Fitting a nanobody to a fungal galactose-binding like protein

A tryptophan sits in the middle of this site, on a strand that also carries an aspartate, a pair of serines and an arginine, with small polar loop residues nearby. The target is a galactose-binding like protein from the Polyporaceae, possibly just one domain of it, and the binder is a nanobody.

Target sequence: MGAIIVVNSSSSPIHVFVSKYSNSNGSDEWFTIAPGKRDSWSRNGWELVAFKNANDTDRAGKYVPVNTEVVFTDFARIAVN

Starting nanobody: QVQLQESGGGLVQAGDSLRLSCAASGRTFSDYAMGWFRQAPGKEREFVAASAAFTDYADSVKGRFTISRNNAKNTVYLQMNSLKPEDTAVYYCVAGNTDRQSQLPLPSAYNYWGQGTQVTVSS

Here is the predicted structure of the unmutated complex.
């Protein structure tokens, strides 16, 4: 069991969804990460990581393997480390 | 269903070490968050440590306590070093399906609670 780390490096709250194809016991709901904060999801493989703003006027996503850090700066700049 | 049984509690002197064990039964629990909470008399339950994809510790025990797992034995351990009288409590083994690190310190993240084992640290 590894992790997918998501970092909110923006100045606004961001809503994050991480799929659970590799961990059927996990949660695939939308969760909020406050500005400057991070969270981690337990996963075993590739997952979709989706972002939306509070108004749901912008969305973006990345498909990443386990043990990846995804850094959200804005909807046009999402780094996969 | 997962069932949890703690062992290893007892009376020790300040500065001593103690190792708690928690045996789980009912299924493979490699996908579960497993951890420890404690409760001193007259106080609320307090998060101690949890193991999932990441390990997390309460600030009051960081550097002194280490959580580990042996999935082949369905067992989680809490190694407690440099014990202080303030560590005196009933220690509960917990398990839950939470998969997010930020949820690990919350009692509501855990569906299963052991009976507890008493740790008493005298000065």
């Amino acid at each position: 069991m590894g992790a997918i780390i998501v970092v909110n490096s923006s100045s606004s709250p961001i809503h994050v969804f991480v799929s659970k194809y590799s961990n059927s016991n996990g949660s695939d709901e939308w969760f909020t990460i406050a500005p400057g904060k991070r969270d981690s999801w337990s996963r075993n493989g590739w997952e979709l990581v989706a972002f939306k703003n509070a108004n749901d006027t912008d969305r973006a996503g990345k498909y990443v393997p386990v043990n990846t850090e995804v850094v959200f700066t804005d909807f046009a700049r999402i780094a996969v480390n | 269903q997962v069932q949890l049984q703690e062992s290893g509690g007892g009376l020790v002197q300040a500065g001593d070490s103690l190792r708690l064990s928690c045996a789980a039964s009912g299924r493979t629990f490699s996908d579960y968050a497993m951890g420890w909470f404690r409760q001193a008399p007259g106080k609320e339950r307090e998060f101690v440590a949890a193991s999932a994809a990441f390990t997390d510790y309460a600030d009051s025990v960081k550097g002194r306590f280490t959580i580990s797992r042996n999935n082949a034995k369905n067992t989680v351990y809490l190694q407690m070093n440099s014990l202080k009288p303030e560590d005196t409590a009933v220690y509960y083994c917990v398990a839950g399906n939470t998969d997010r690190q930020s949820q690990l310190p919350l009692p509501s993240a855990y569906n299963y609670w052991g009976q507890g084992t008493q740790v008493t640290v005298s000065s």

Residues are numbered sequentially along each chain, not by an antibody scheme. All structures here are computed, so every effect on binding is a prediction rather than a measurement.

At the start, the nanobody's CDR3 runs along the target's strand from Asp39 to Arg43, which includes that tryptophan, Trp41. CDR2 lies against the target's N-terminal residues, and CDR1 reaches its Met1. Each trial mutates the baseline, meaning the best design so far, and is compared with it.

Trial 1 combines Tyr32→Thr in CDR1 with Phe54→Val in CDR2, and predicted binding is stronger. Tyr32 has no steady contact, whereas the threonine rests against the target's Asn25. The valine only grazes the target's Ala3 and Ser40, where the phenylalanine sat snugly. The binder's Asp99 also gains a backbone hydrogen bond to the target's Ser42, while its Asp31 leaves Met1. Neither mutation can be credited alone, and both enter the baseline.

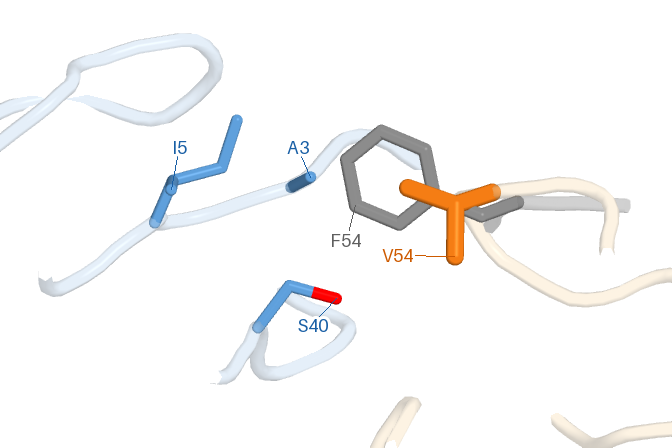
Phe54→Val beside the target's Ala3, Ile5 and Ser40, with the old side chain gray, the new one orange and target residues blue. Only one of the repeated predictions is pictured each time, with dashes for its possible hydrogen bonds; the text counts only contacts that most of the models share.

Trial 2, Ala53→Gly in CDR2, is predicted to strengthen binding greatly. The alanine touches the target's Gly2, Ala3 and Ser42 and hydrogen-bonds to Ser42 through its backbone. Glycine keeps only that bond. Lost contacts do not explain a gain, but removing the methyl group may relieve crowding or allow a more comfortable backbone shape. Gly53 joins the baseline.

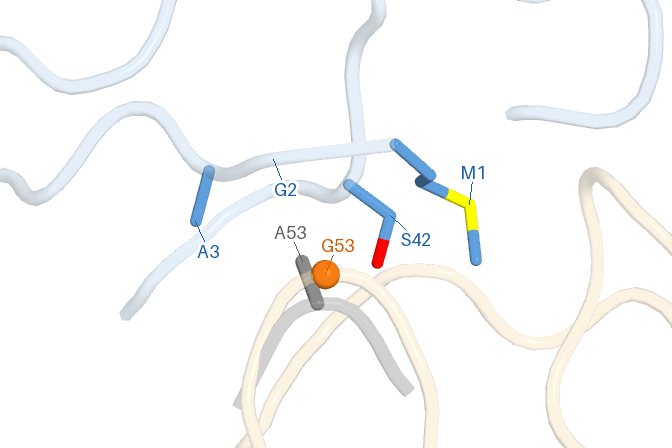
Ala53→Gly with the target's Met1, Gly2, Ala3 and Ser42.

In trial 3, Arg100→Met in CDR3, the modelled interaction gets weaker. Arginine lies against the target's Phe31 and Trp41 and forms a salt bridge with its Asp39. Methionine keeps the aromatic contacts and adds Ser27, but it is uncharged, and the missing salt bridge is the likely cost. The baseline keeps arginine.

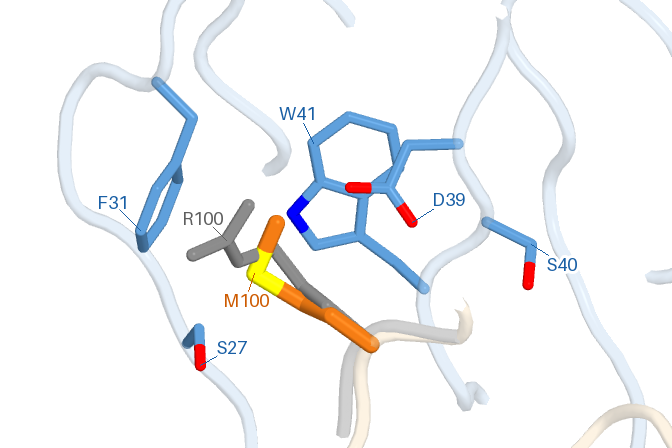
Arg100→Met among the target's Ser27, Phe31, Asp39 and Trp41.

Trial 4 tests Arg100→Phe, which is computed to be strongly unfavorable. The complex has no dependable arrangement, so new contacts cannot be read. A ring might seem a natural partner for the target's aromatics, but it lacks arginine's charge and flexibility.

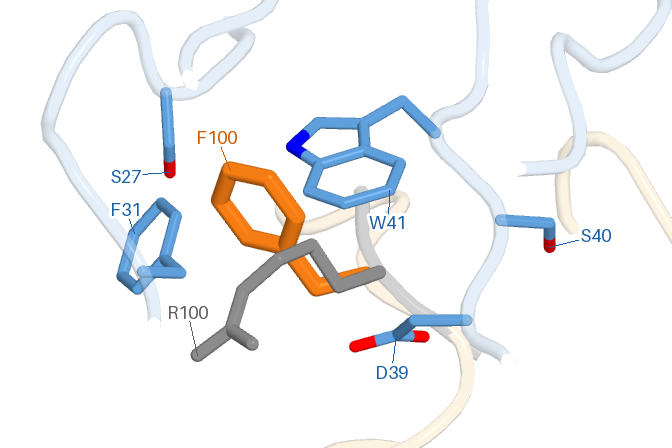
Arg100→Phe, laid onto the baseline's pose, near the target's Phe31, Asp39 and Trp41.

With Arg100→Val in trial 5, computed binding goes down sharply. Valine still meets the target's Phe31 and Trp41, and the binder's Gln103 now touches Phe31 too, but the bridge to Asp39 is gone. Since methionine loses less, a long, flexible side chain probably matters as well as the charge.

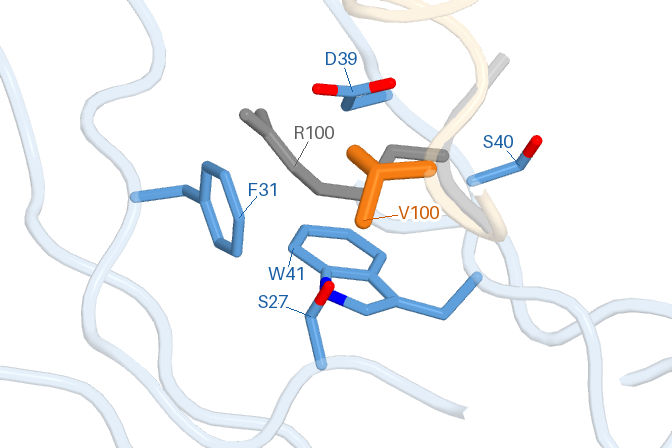
Arg100→Val facing the target's Phe31, Asp39 and Trp41.

Trial 6 pairs Ser30→Tyr in CDR1 with Asp99→Phe in CDR3, and predicted binding is much weaker, with no reliable pose. Ser30 only brushes the target's Met1. Asp99 nestles against the target's Gly26 and Ser27, hydrogen-bonds to Ser27 and Ser42, and forms a salt bridge with Arg43. Phenylalanine cannot supply those side-chain bonds, making it the likelier culprit, though this trial does not separate the mutations.

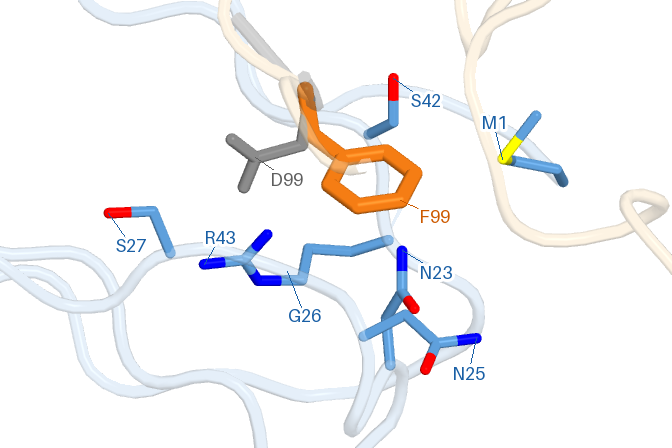
Asp99→Phe near the target's Gly26, Ser27, Ser42 and Arg43.

Trial 7, Ala52→Leu in CDR2, is predicted to weaken binding substantially. Alanine skims the target's Met1 and Ser42, while leucine presses against Ser42. The binder's Asp31 regains Met1 but loses a hydrogen bond to the target's Asn44, and Asp99 loses bonds to Ser27 and Ser42. The added bulk seems to nudge neighboring loops out of position.

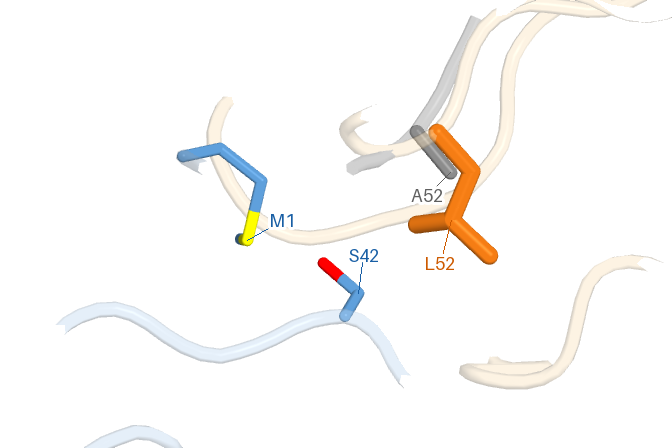
Ala52→Leu next to the target's Met1 and Ser42.

Gly53→Asn follows in trial 8, and the modelled interaction gets far weaker. Glycine's backbone bonds to the target's Ser42, but the asparagine variant cannot be placed with confidence. With alanine also behind glycine, this position appears to tolerate side chains poorly.

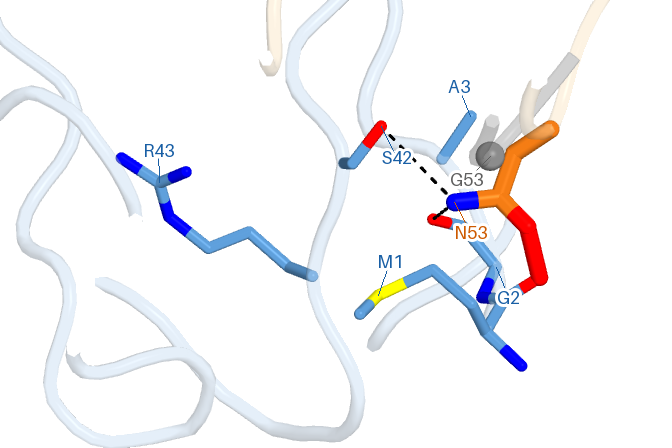
Gly53→Asn near the target's Gly2, Ala3, Ser42 and Arg43.

Trial 9 makes Asp31→Thr and Thr32→Tyr in CDR1, and computed binding goes down. In the baseline, Asp31 hydrogen-bonds to the target's Asn44 and, through its backbone, to Asn23. Threonine trades these for contact with Met1 and a bond to Asn25. The restored tyrosine only glances off Met1 and Asn25, loosening the hold Thr32 had on Asn25. Either change could be responsible.

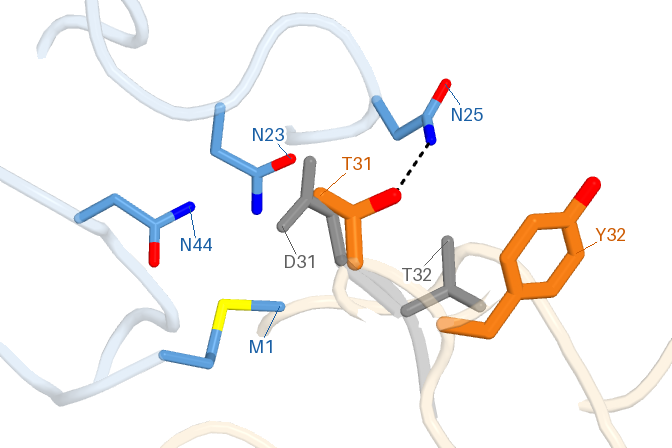
Asp31→Thr and Thr32→Tyr with the target's Met1, Asn23, Asn25 and Asn44.

In trial 10, Arg27→Gln in CDR1 and Ala52→Arg in CDR2 are together computed to be very unfavorable. The original residues make only light contact, Arg27 with the target's Asn25 and Ala52 with Met1 and Ser42, and the variant finds no convincing pose. Crowding at position 52 would agree with the leucine result, but Gln27 may contribute.

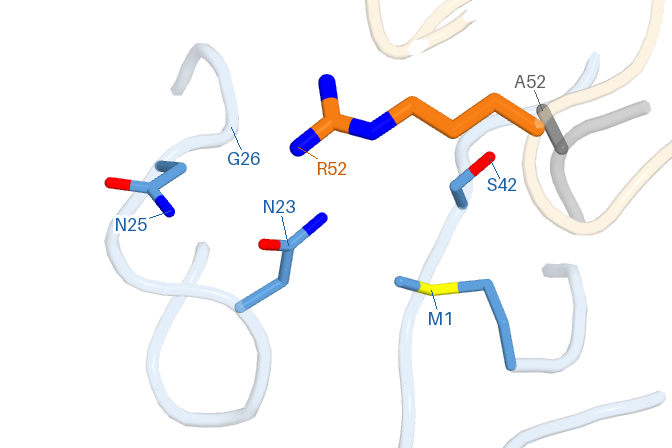
Ala52→Arg near the target's Met1, Asn25, Gly26 and Ser42.

Trial 11 brings Asp31→Thr together with Gln101→Met in CDR3, and predicted binding is much weaker. Thr31 keeps the backbone bond to the target's Asn23 and reaches Met1 and Asn25, but loses Asn44. Met101 preserves the backbone bonds to the target's Asp39 and Ser40, yet lacks glutamine's side-chain bond to Ser40. A new backbone bond from the binder's Ala52 to Ser42 apparently cannot offset these losses.

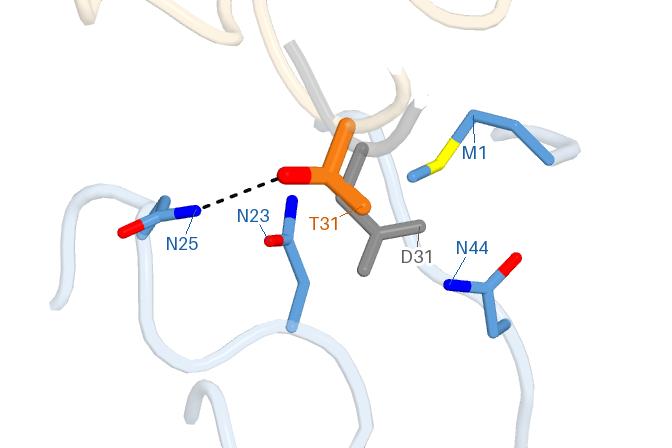
Asp31→Thr among the target's Met1, Asn23, Asn25 and Asn44.

For trial 12, Asp31→Gly with Thr32→Phe, the modelled interaction gets weaker. Phenylalanine rests against the target's Asn25 as threonine did. Glycine gives up the bonds to Asn23 and Asn44 and retains only faint contacts. That points toward position 31, without isolating it.

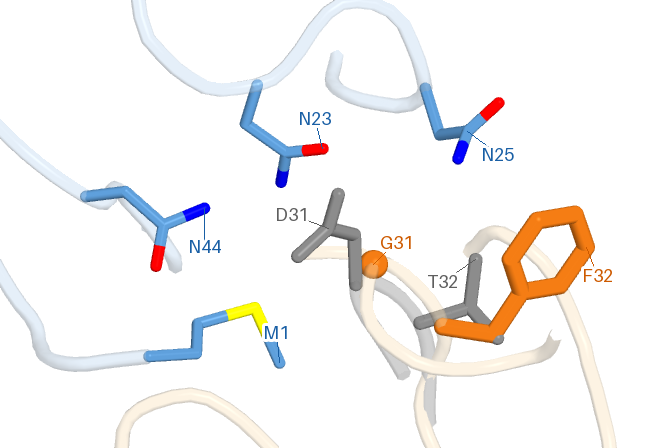
Asp31→Gly and Thr32→Phe beside the target's Asn23, Asn25 and Asn44.

Trial 13 joins Val54→Ser in CDR2 to Ser102→Asn in CDR3, and computed binding falls steeply, leaving the pose uncertain. Val54 sits lightly by the target's Ala3 and Ser40, while Ser102 bonds to Asp39 through both backbone and hydroxyl. The longer asparagine may not fit that geometry, though losing the valine could also matter.

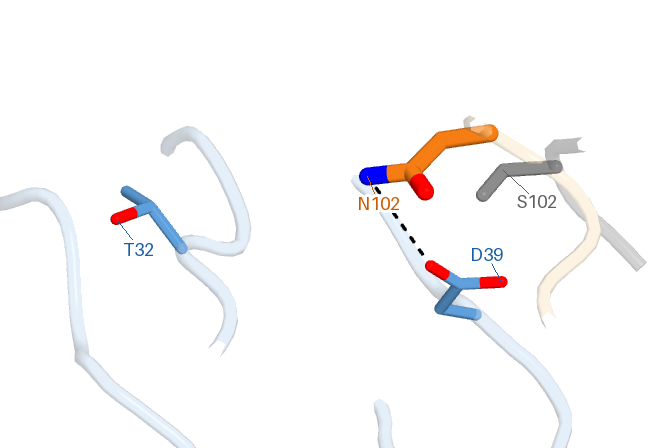
Ser102→Asn near the target's Thr32 and Asp39.

Trial 14, Asp31→Glu with Asn97→Met in CDR3, is predicted to weaken binding greatly. No trustworthy pose emerges. Glutamate keeps the charge of Asp31 but may overshoot the target's Asn44, while methionine replaces a compact polar residue that lies against Asn25. Their separate effects are unknown.

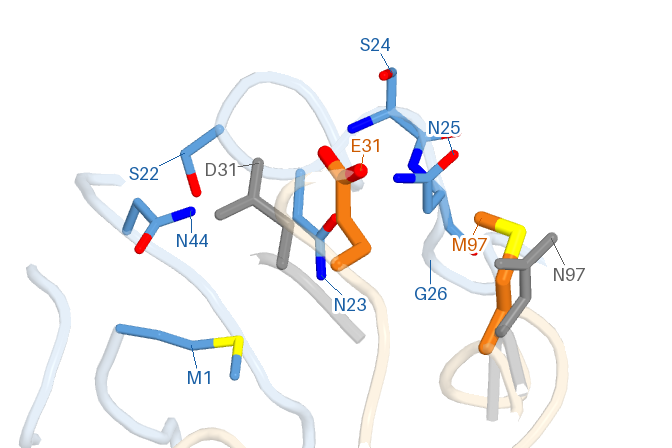
Asp31→Glu and Asn97→Met, laid onto the baseline's pose, near the target's Asn23, Asn25 and Asn44.

Gln101→Tyr, in trial 15, is computed to be unfavorable. As with methionine, the backbone bonds to the target's Asp39 and Ser40 survive and the side-chain bond to Ser40 disappears. With no accompanying mutation, this is clearer evidence that glutamine's amide is useful.

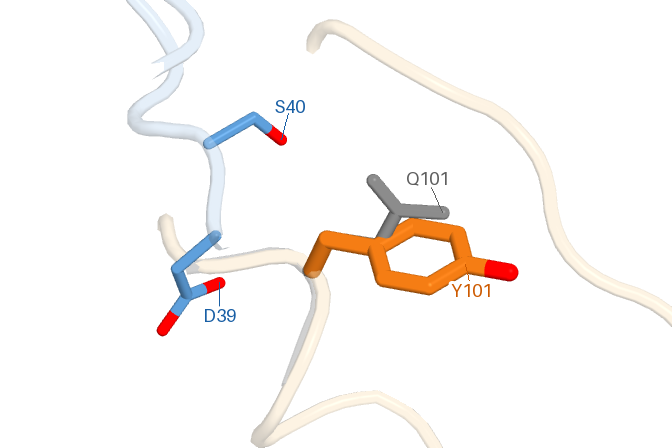
Gln101→Tyr alongside the target's Asp39 and Ser40.

Trial 16 makes Asp99→Tyr, and predicted binding is far weaker. The model cannot settle on a placement. Like phenylalanine, tyrosine puts a bulky neutral ring where a small carboxylate links the target's Ser27 and Arg43, and here that change alone is enough.

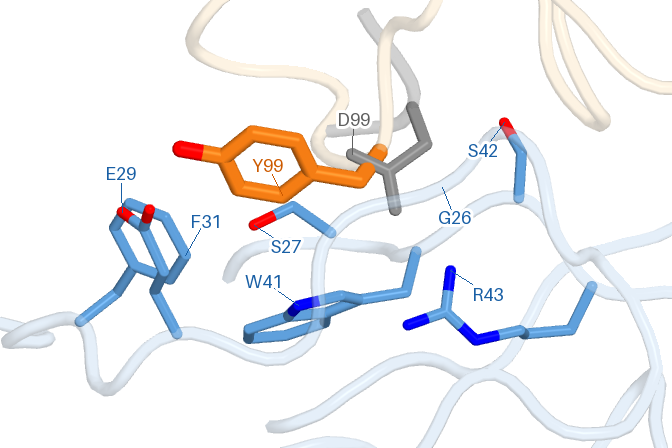
Asp99→Tyr near the target's Ser27, Trp41, Ser42 and Arg43.

In trial 17, Thr32→Ser with Arg100→Trp, computed binding goes down markedly. Serine makes only slight contact with the target's Met1 and Asn25. The new tryptophan spreads across the target's Ser27, Phe31, Asp39 and Trp41 but forms no salt bridge, and the binder's Asp99 loses bonds to Ser27 and Ser42. The ring may displace its neighbor, although the serine's share is unresolved.

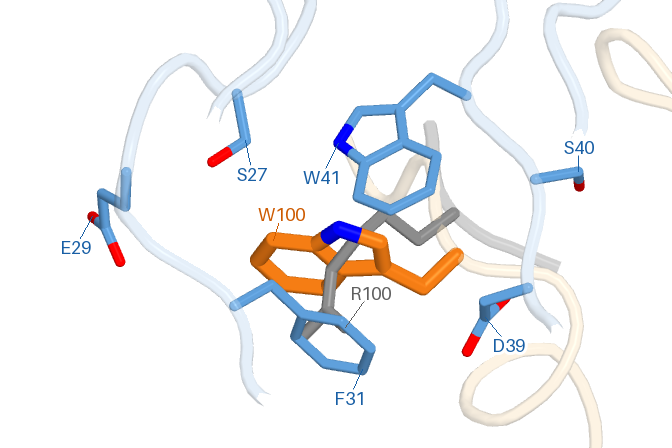
Arg100→Trp among the target's Ser27, Phe31, Asp39 and Trp41.

The best design overall is the baseline from trial 2, carrying Tyr32→Thr, Ala53→Gly and Phe54→Val. Its predicted binding is much stronger than the starting nanobody's, and its modelled interface is moderately confident.

Final nanobody: QVQLQESGGGLVQAGDSLRLSCAASGRTFSDTAMGWFRQAPGKEREFVAASAGVTDYADSVKGRFTISRNNAKNTVYLQMNSLKPEDTAVYYCVAGNTDRQSQLPLPSAYNYWGQGTQVTVSS

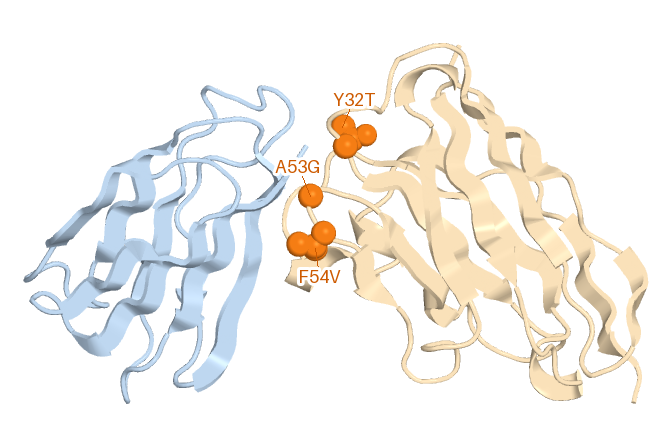
The final complex, with the target pale blue, the binder pale orange and the side chains that differ from the start as orange spheres.

The predictions favor a binder whose CDR3 follows the target's Asp39 to Arg43 strand with matching polar groups. Position 99 wants a small acid for Ser27 and Arg43, and position 100 a long, positive side chain that crosses Phe31 and Trp41 to reach Asp39. Glutamine at 101 supplies a bond to Ser40. Ser102, which holds Asp39, and Asp31 and Asn97, which meet the target's asparagines, also look worth keeping, though they were changed only alongside other residues.

Around that core, the models favor small residues: alanine at 52, glycine at 53 and, judged as a pair, Thr32 and Val54. They argue against adding bulk near the target's Ser42, putting aromatic rings at binder positions 99 to 101, or trading a salt bridge or hydrogen bond for more hydrophobic contact.